Client: What surface of the target, a cell surface protein from Ruminococcus, does this 94-residue minibinder cover?

The target sequence is: MNELQDQRGVLKRYKDEKGVTEIFIPDNVGIIDEGAFCDCTNLVRILVPDTVQVISDTAFSGCENLKCIALPESTIRVGWYAFRGCRSLKDLTIPSTLKEIGKYAFAGCDCLSKVKVTHDDKVYEFNLRGELDNERWQKIRHSLSSIGKDIAS

The starting binder is: EAVSAMSIAKELDAAQPDSPKVREAEELLAILRARGRRFRSLEEARRLLERLEELAEENEAIRRIAERRRPEFERDLGPDSAEELREVERERRR

Consultant: It covers a stretch of loops where the target's aromatic Trp80, Tyr81 and Tyr104 lie among charged residues such as Glu34, Asp39, Asp57 and Lys103. The binder's helix 1 sits against Trp80, while helix 2 runs from Tyr104 across Tyr81 toward Asp39. All structures and outcomes here are computed predictions, not laboratory measurements. Each variant is compared with the reference, meaning the best design so far.

Client: Is binding lost with E26F/A34G?

Consultant: Yes, predicted binding declines. On helix 2, the binder's Glu26 hydrogen-bonds to target Tyr81, and its Ala34 rests against target Cys38. Phenylalanine cannot make that bond, and glycine gives up a methyl group and tends to loosen helices. Either could matter, but the variant has no reliable pose to inspect.

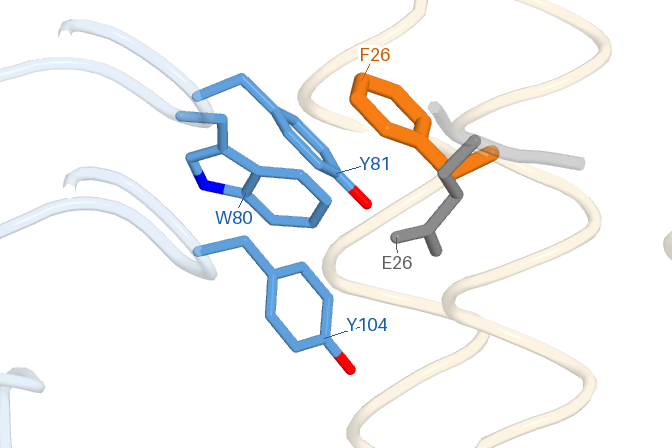
E26F is overlaid on the reference pose, with the old side chain gray, the new one orange, and target Trp80, Tyr81 and Tyr104 blue. Dashes in these pictures mark polar contacts in a single prediction; only those that persist from model to model count as bonds in the text.

Client: Rank K10N/A30L against the reference: which binds more strongly?

Consultant: The reference, by prediction. Binder Lys10, on helix 1, forms a salt bridge with target Asp57 and lies against Trp80, while binder Ala30 meets target Tyr81. The variant's placement is uncertain, but asparagine lacks lysine's charge and reach, and leucine may crowd the tyrosine.

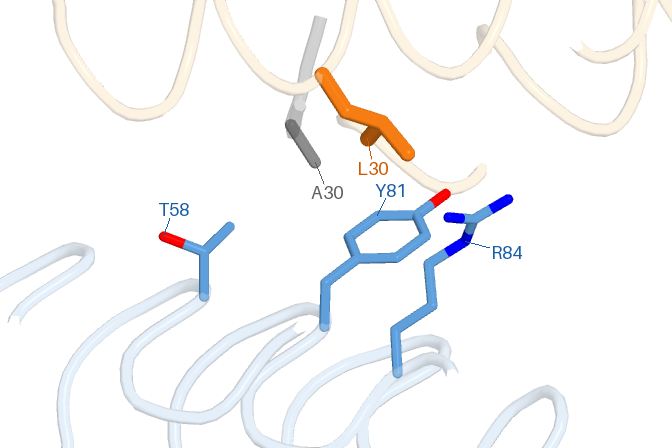
A30L is shown with target Thr58, Tyr81 and Arg84.

Client: After D13Q/E26V/I31Y/R35F, does the binder bind more or less avidly?

Consultant: Less avidly, the prediction suggests, and no dependable pose emerges. In the reference, binder Asp13 pairs with target Lys103, and binder Arg35 with target Asp39. Both binder charges disappear, valine cannot hydrogen-bond to target Tyr81, and tyrosine adds bulk near target Arg84. Their effects cannot be separated.

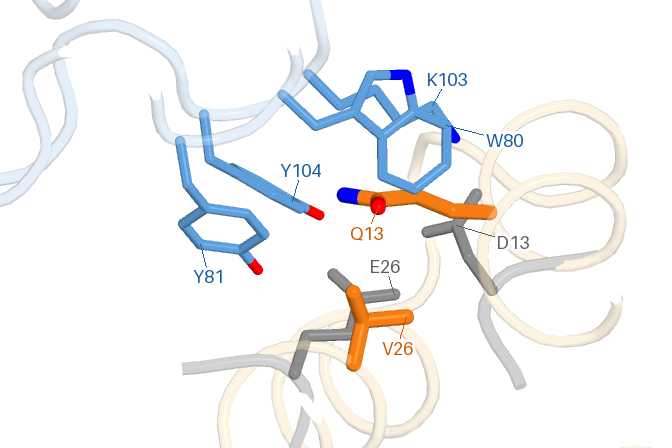
D13Q and E26V are overlaid on the reference pose beside target Trp80, Tyr81, Lys103 and Tyr104.

Client: How does S7D/E26A/R75E/E84Q affect recognition of the target?

Consultant: Predicted recognition improves greatly, and this becomes the reference. Binder Ala26 only grazes target Tyr81, so the old hydrogen bond looks dispensable. Elsewhere, binder Asp13 gains a hydrogen bond to target Tyr104, and target Thr58 meets the binder's Ala34 in place of Met6. Binder Arg38 also approaches target Arg13, despite their like charges. A smaller residue 26 may let the helices settle differently, but the other changes, which make no lasting contact, could contribute too.

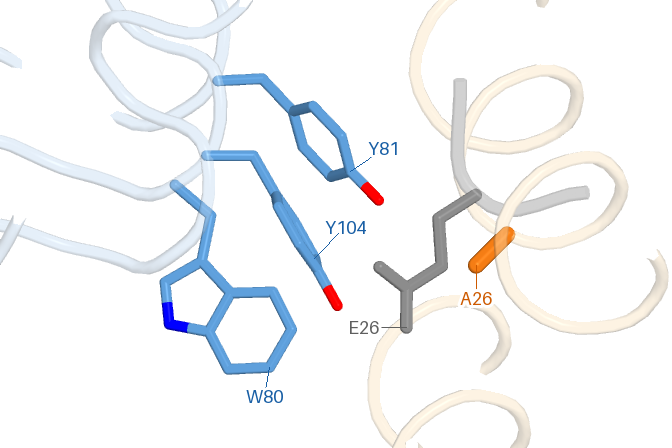
E26A is shown with target Trp80, Tyr81 and Tyr104.

Client: True or false: M6R/A30N/R33N/A34T strengthens binding.

Consultant: False; predicted binding gets much weaker, with no trustworthy pose. Binder Met6 normally nestles against target Asp57, Trp80 and Tyr81, where arginine might partly bury a charge. Asparagine cannot keep binder Arg33's salt bridge to target Glu34, and the binder's closely packed Ala30 and Ala34 both grow larger and more polar.

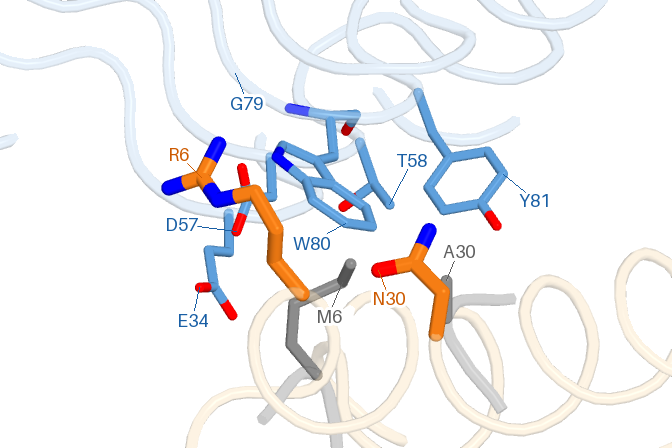
M6R and A30N are overlaid on the reference pose near target Asp57, Thr58, Trp80 and Tyr81.

Client: Is binding lost with E44D/E50R?

Consultant: No, it is predicted to improve, and both changes are carried forward. These helix 3 positions have no steady contact with the target before or after, so contacts don't explain the gain.

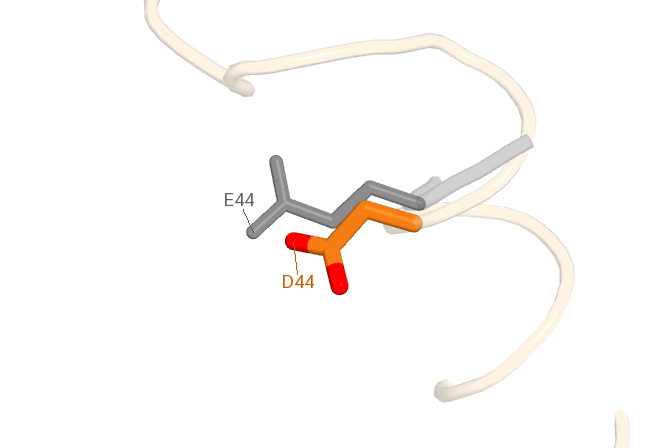
E44D is shown, with no target residue close enough to draw.

Client: Which binds more strongly, M6A/K10R or the reference?

Consultant: The reference, by a wide predicted margin. Alanine removes most of the side chain that binder Met6 lays against target Trp80 and Tyr81. Arginine keeps binder Lys10's charge, but its broader tip may fit differently at target Asp57. Without a reliable pose, both explanations remain inferences.

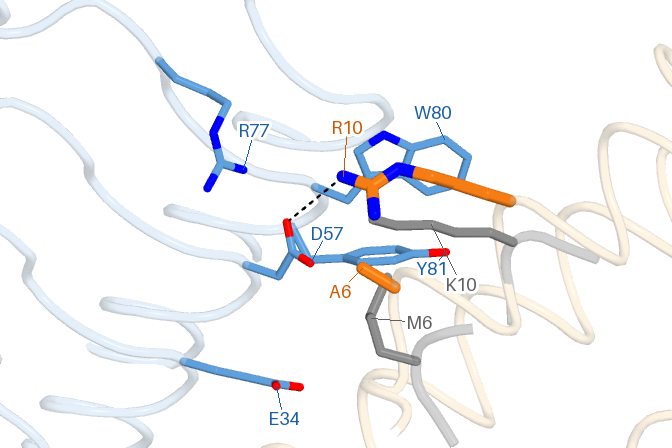
M6A and K10R are shown with target Glu34, Asp57, Arg77, Trp80 and Tyr81.

Client: Does K10E/D13E make binding more or less avid?

Consultant: Much less avid, as modelled, and the binder's position becomes uncertain. Replacing binder Lys10 with glutamate probably turns attraction to target Asp57 into repulsion. Lengthening binder Asp13 preserves its charge but may misalign its bonds to target Lys103 and Tyr104.

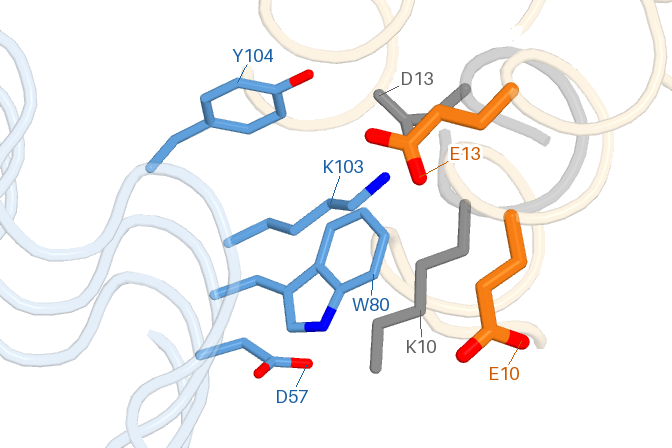
D13E and K10E are overlaid on the reference pose beside target Asp57, Trp80, Lys103 and Tyr104.

Client: I wonder what R23K/I31E does to recognition.

Consultant: Predicted recognition suffers badly. Binder Lys23 still lies against target Tyr104, as arginine did, but the packing of binder Ile31 against target Arg84 is lost. Glutamate forms no stable replacement contact, so a nearby opposite charge does not guarantee a salt bridge. Lysine may also cover the tyrosine ring less well than arginine's flat end.

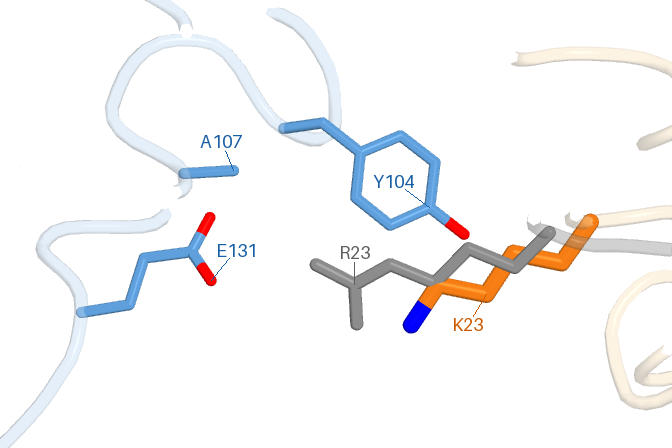
R23K is shown with target Tyr104, Ala107 and Glu131.

Client: True or false: K10L/E27K strengthens binding.

Consultant: False; computed binding is far weaker, with no convincing pose. In this reference, binder Glu27 leans on target Tyr81 and forms a salt bridge with Arg84, which lysine would probably repel. Leucine at binder position 10 might suit target Trp80, but cannot pair with Asp57.

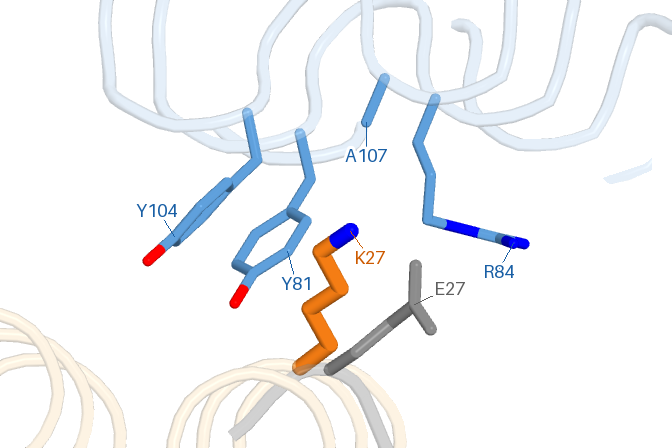
E27K is overlaid on the reference pose near target Tyr81, Arg84, Tyr104 and Ala107.

Client: Is binding lost with A5L/A66L?

Consultant: No, the prediction shows a gain, making this the reference. Neither position, on binder helices 1 and 4, steadily touches the target as alanine or leucine. The leucines might firm up the binder's own fold, but the contacts offer no explanation.

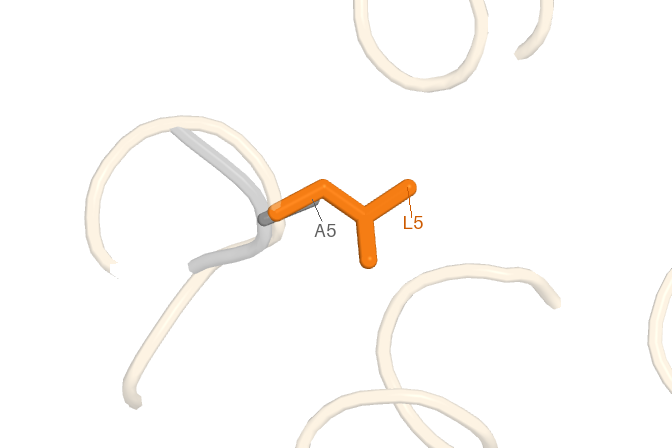
A5L is shown, with no target residue within drawing range.

Client: How does R23L/A26L/E27D/R37G rank against the reference?

Consultant: The reference is expected to bind far more strongly. On binder helix 2, Leu23 still meets target Tyr104 but loses arginine's salt bridge to Glu131. Binder Asp27 keeps the bridge to target Arg84 but loses its hold on Tyr81, while binder Leu26 merely brushes the target's tyrosines. Glycine erases binder Arg37's salt bridge to target Asp33 and its hydrogen bonds with Arg13 and Glu34. Binder Asp13 also stops packing against target Tyr104, so the damage may be cumulative.

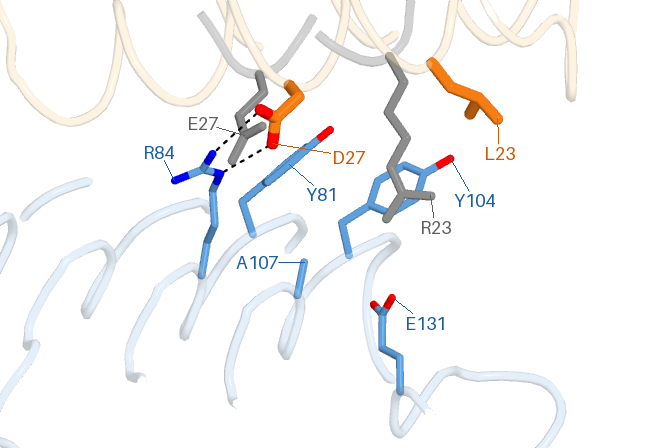
E27D and R23L are shown with target Tyr81, Arg84, Tyr104 and Glu131.

Client: After M6W/P17I/R23V/R37H, is binding more or less avid?

Consultant: Far less avid, by prediction, with no settled pose. Tryptophan may be too bulky for binder Met6's place beside target Trp80 and Tyr81. Valine and histidine are unlikely to replace the binder arginines' bridges to target Glu131 and Asp33. Binder Pro17, in a loop, only skims target Tyr104 to begin with.

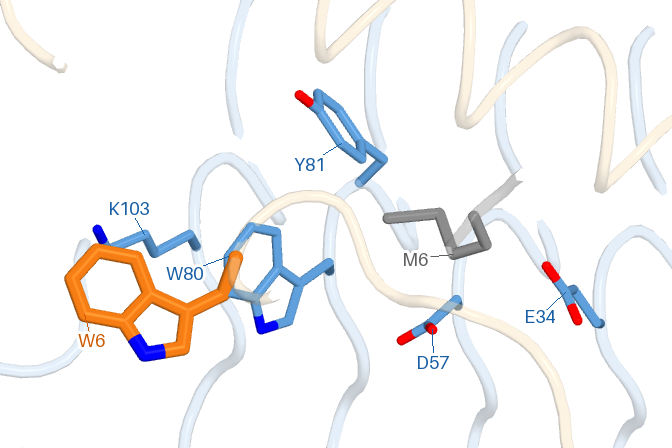
M6W is overlaid on the reference pose among target Glu34, Asp57, Trp80, Tyr81 and Lys103.

Client: What is the effect of M6F/R38P on recognition?

Consultant: Modelled recognition suffers greatly. Binder Phe6 touches target Asp57 but loses methionine's packing against Trp80 and Tyr81, suggesting that a flexible chain fits better than a ring. In the reference, binder Arg38 lies against target Arg13 and Cys38 and hydrogen-bonds to the backbone of Tyr14, Ala36 and Cys38. Proline keeps none of this and may distort the end of helix 2.

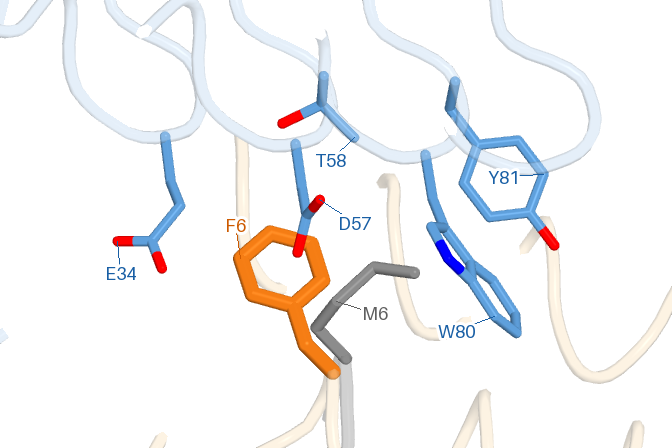
M6F is shown with target Glu34, Asp57, Thr58, Trp80 and Tyr81.

Client: True or false: K10M/E27K/R33K/R38M strengthens binding.

Consultant: False; expected binding falls steeply, and the variant cannot be placed with confidence. Methionine offers neither binder Lys10's charge for target Asp57 nor binder Arg38's hydrogen-bond donors for the target backbone. Binder Lys27 would again face target Arg84. R33K preserves the charge opposite target Glu34, but its own effect is hidden among the others.

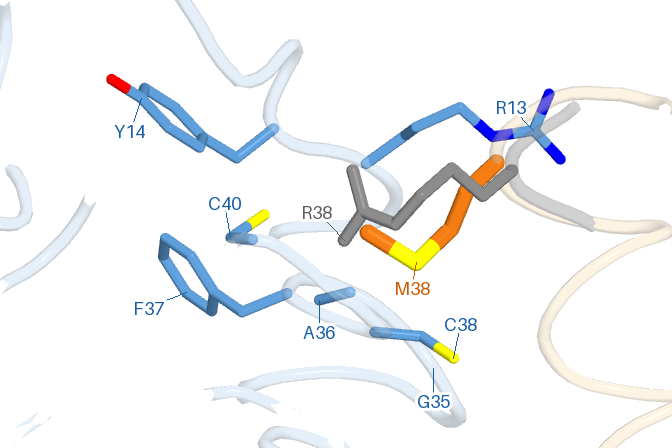
R38M is overlaid on the reference pose near target Arg13, Tyr14, Ala36 and Cys38.

Client: Is binding lost with R33Y/R37H?

Consultant: Yes, predicted binding drops sharply, leaving no reliable pose. Binder Arg33 and Arg37, a helical turn apart, pair with target Glu34 and Asp33. Tyrosine is neutral and histidine mostly so, which probably leaves that acidic patch without partners.

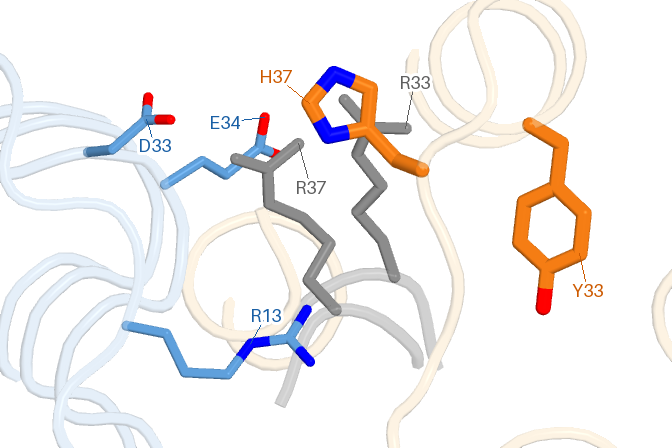
R37H and R33Y are overlaid on the reference pose beside target Arg13, Asp33 and Glu34.

Client: Rank P17G/R23E/R38S/N59T against the reference.

Consultant: The reference is predicted to bind more strongly. Binder Glu23 loses the bridge to target Glu131 and only grazes Tyr81 and Tyr104. Binder Ser38 just reaches target Arg13 and seems too short for arginine's hydrogen bonds. Contacts at binder loop positions 17 and 59 stay marginal or absent. Elsewhere, binder Met6 gains packing against target Glu34, while binder Asp13 loses its packing against target Tyr104.

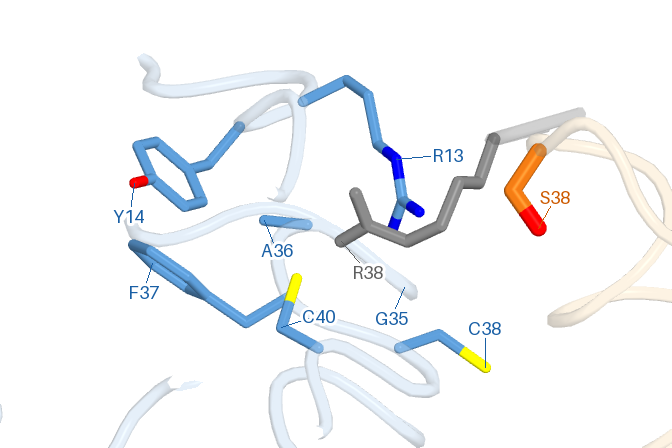
R38S is shown with target Arg13, Tyr14, Ala36 and Cys38.

Client: Which design comes out best overall?

Consultant: The one combining S7D/E26A/R75E/E84Q, E44D/E50R and A5L/A66L. Its predicted binding is far better than the starting binder's, and its interface is modelled with confidence.

Its sequence is: EAVSLMDIAKELDAAQPDSPKVREAAELLAILRARGRRFRSLEDARRLLRRLEELAEENEAIRRILERRRPEFEEDLGPDSAEQLREVERERRR

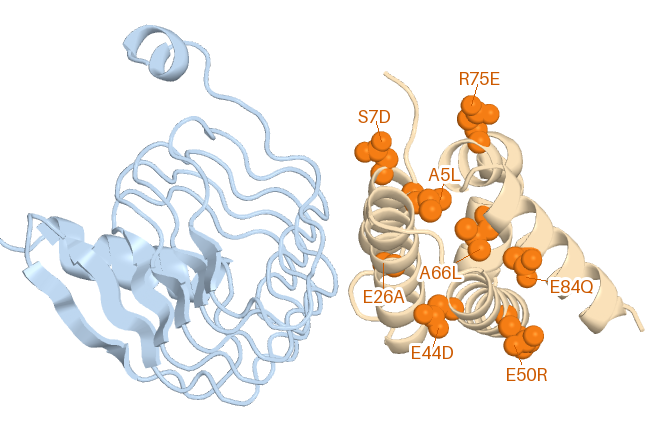
The final complex has the target in pale blue and the binder in pale orange, with side chains that differ from the start as orange spheres.

Client: What does this target want from a binder?

Consultant: On binder helix 1, the predictions favor flexible, nonpolar Met6 against target Trp80 and Tyr81, positive Lys10 opposite target Asp57, and short, acidic Asp13 at target Lys103 and Tyr104.

On helix 2, they favor Arg23 reaching target Tyr104 and Glu131, Glu27 spanning target Tyr81 and Arg84, and nonpolar Ile31 against that same arginine. Alanine appears to suit binder positions 26, 30 and 34. The binder's Arg33, Arg35 and Arg37 match the target's Glu34, Asp39 and Asp33 respectively, while binder Arg38 hydrogen-bonds to the target backbone.

Every variant combines changes, so these individual preferences are inferred, and positions away from the interface can help in ways the contacts don't reveal. The predictions argue against reversing or removing the paired charges, replacing binder Met6 with something tiny, rigid or charged, and adding bulk where helix 2 passes target Tyr81.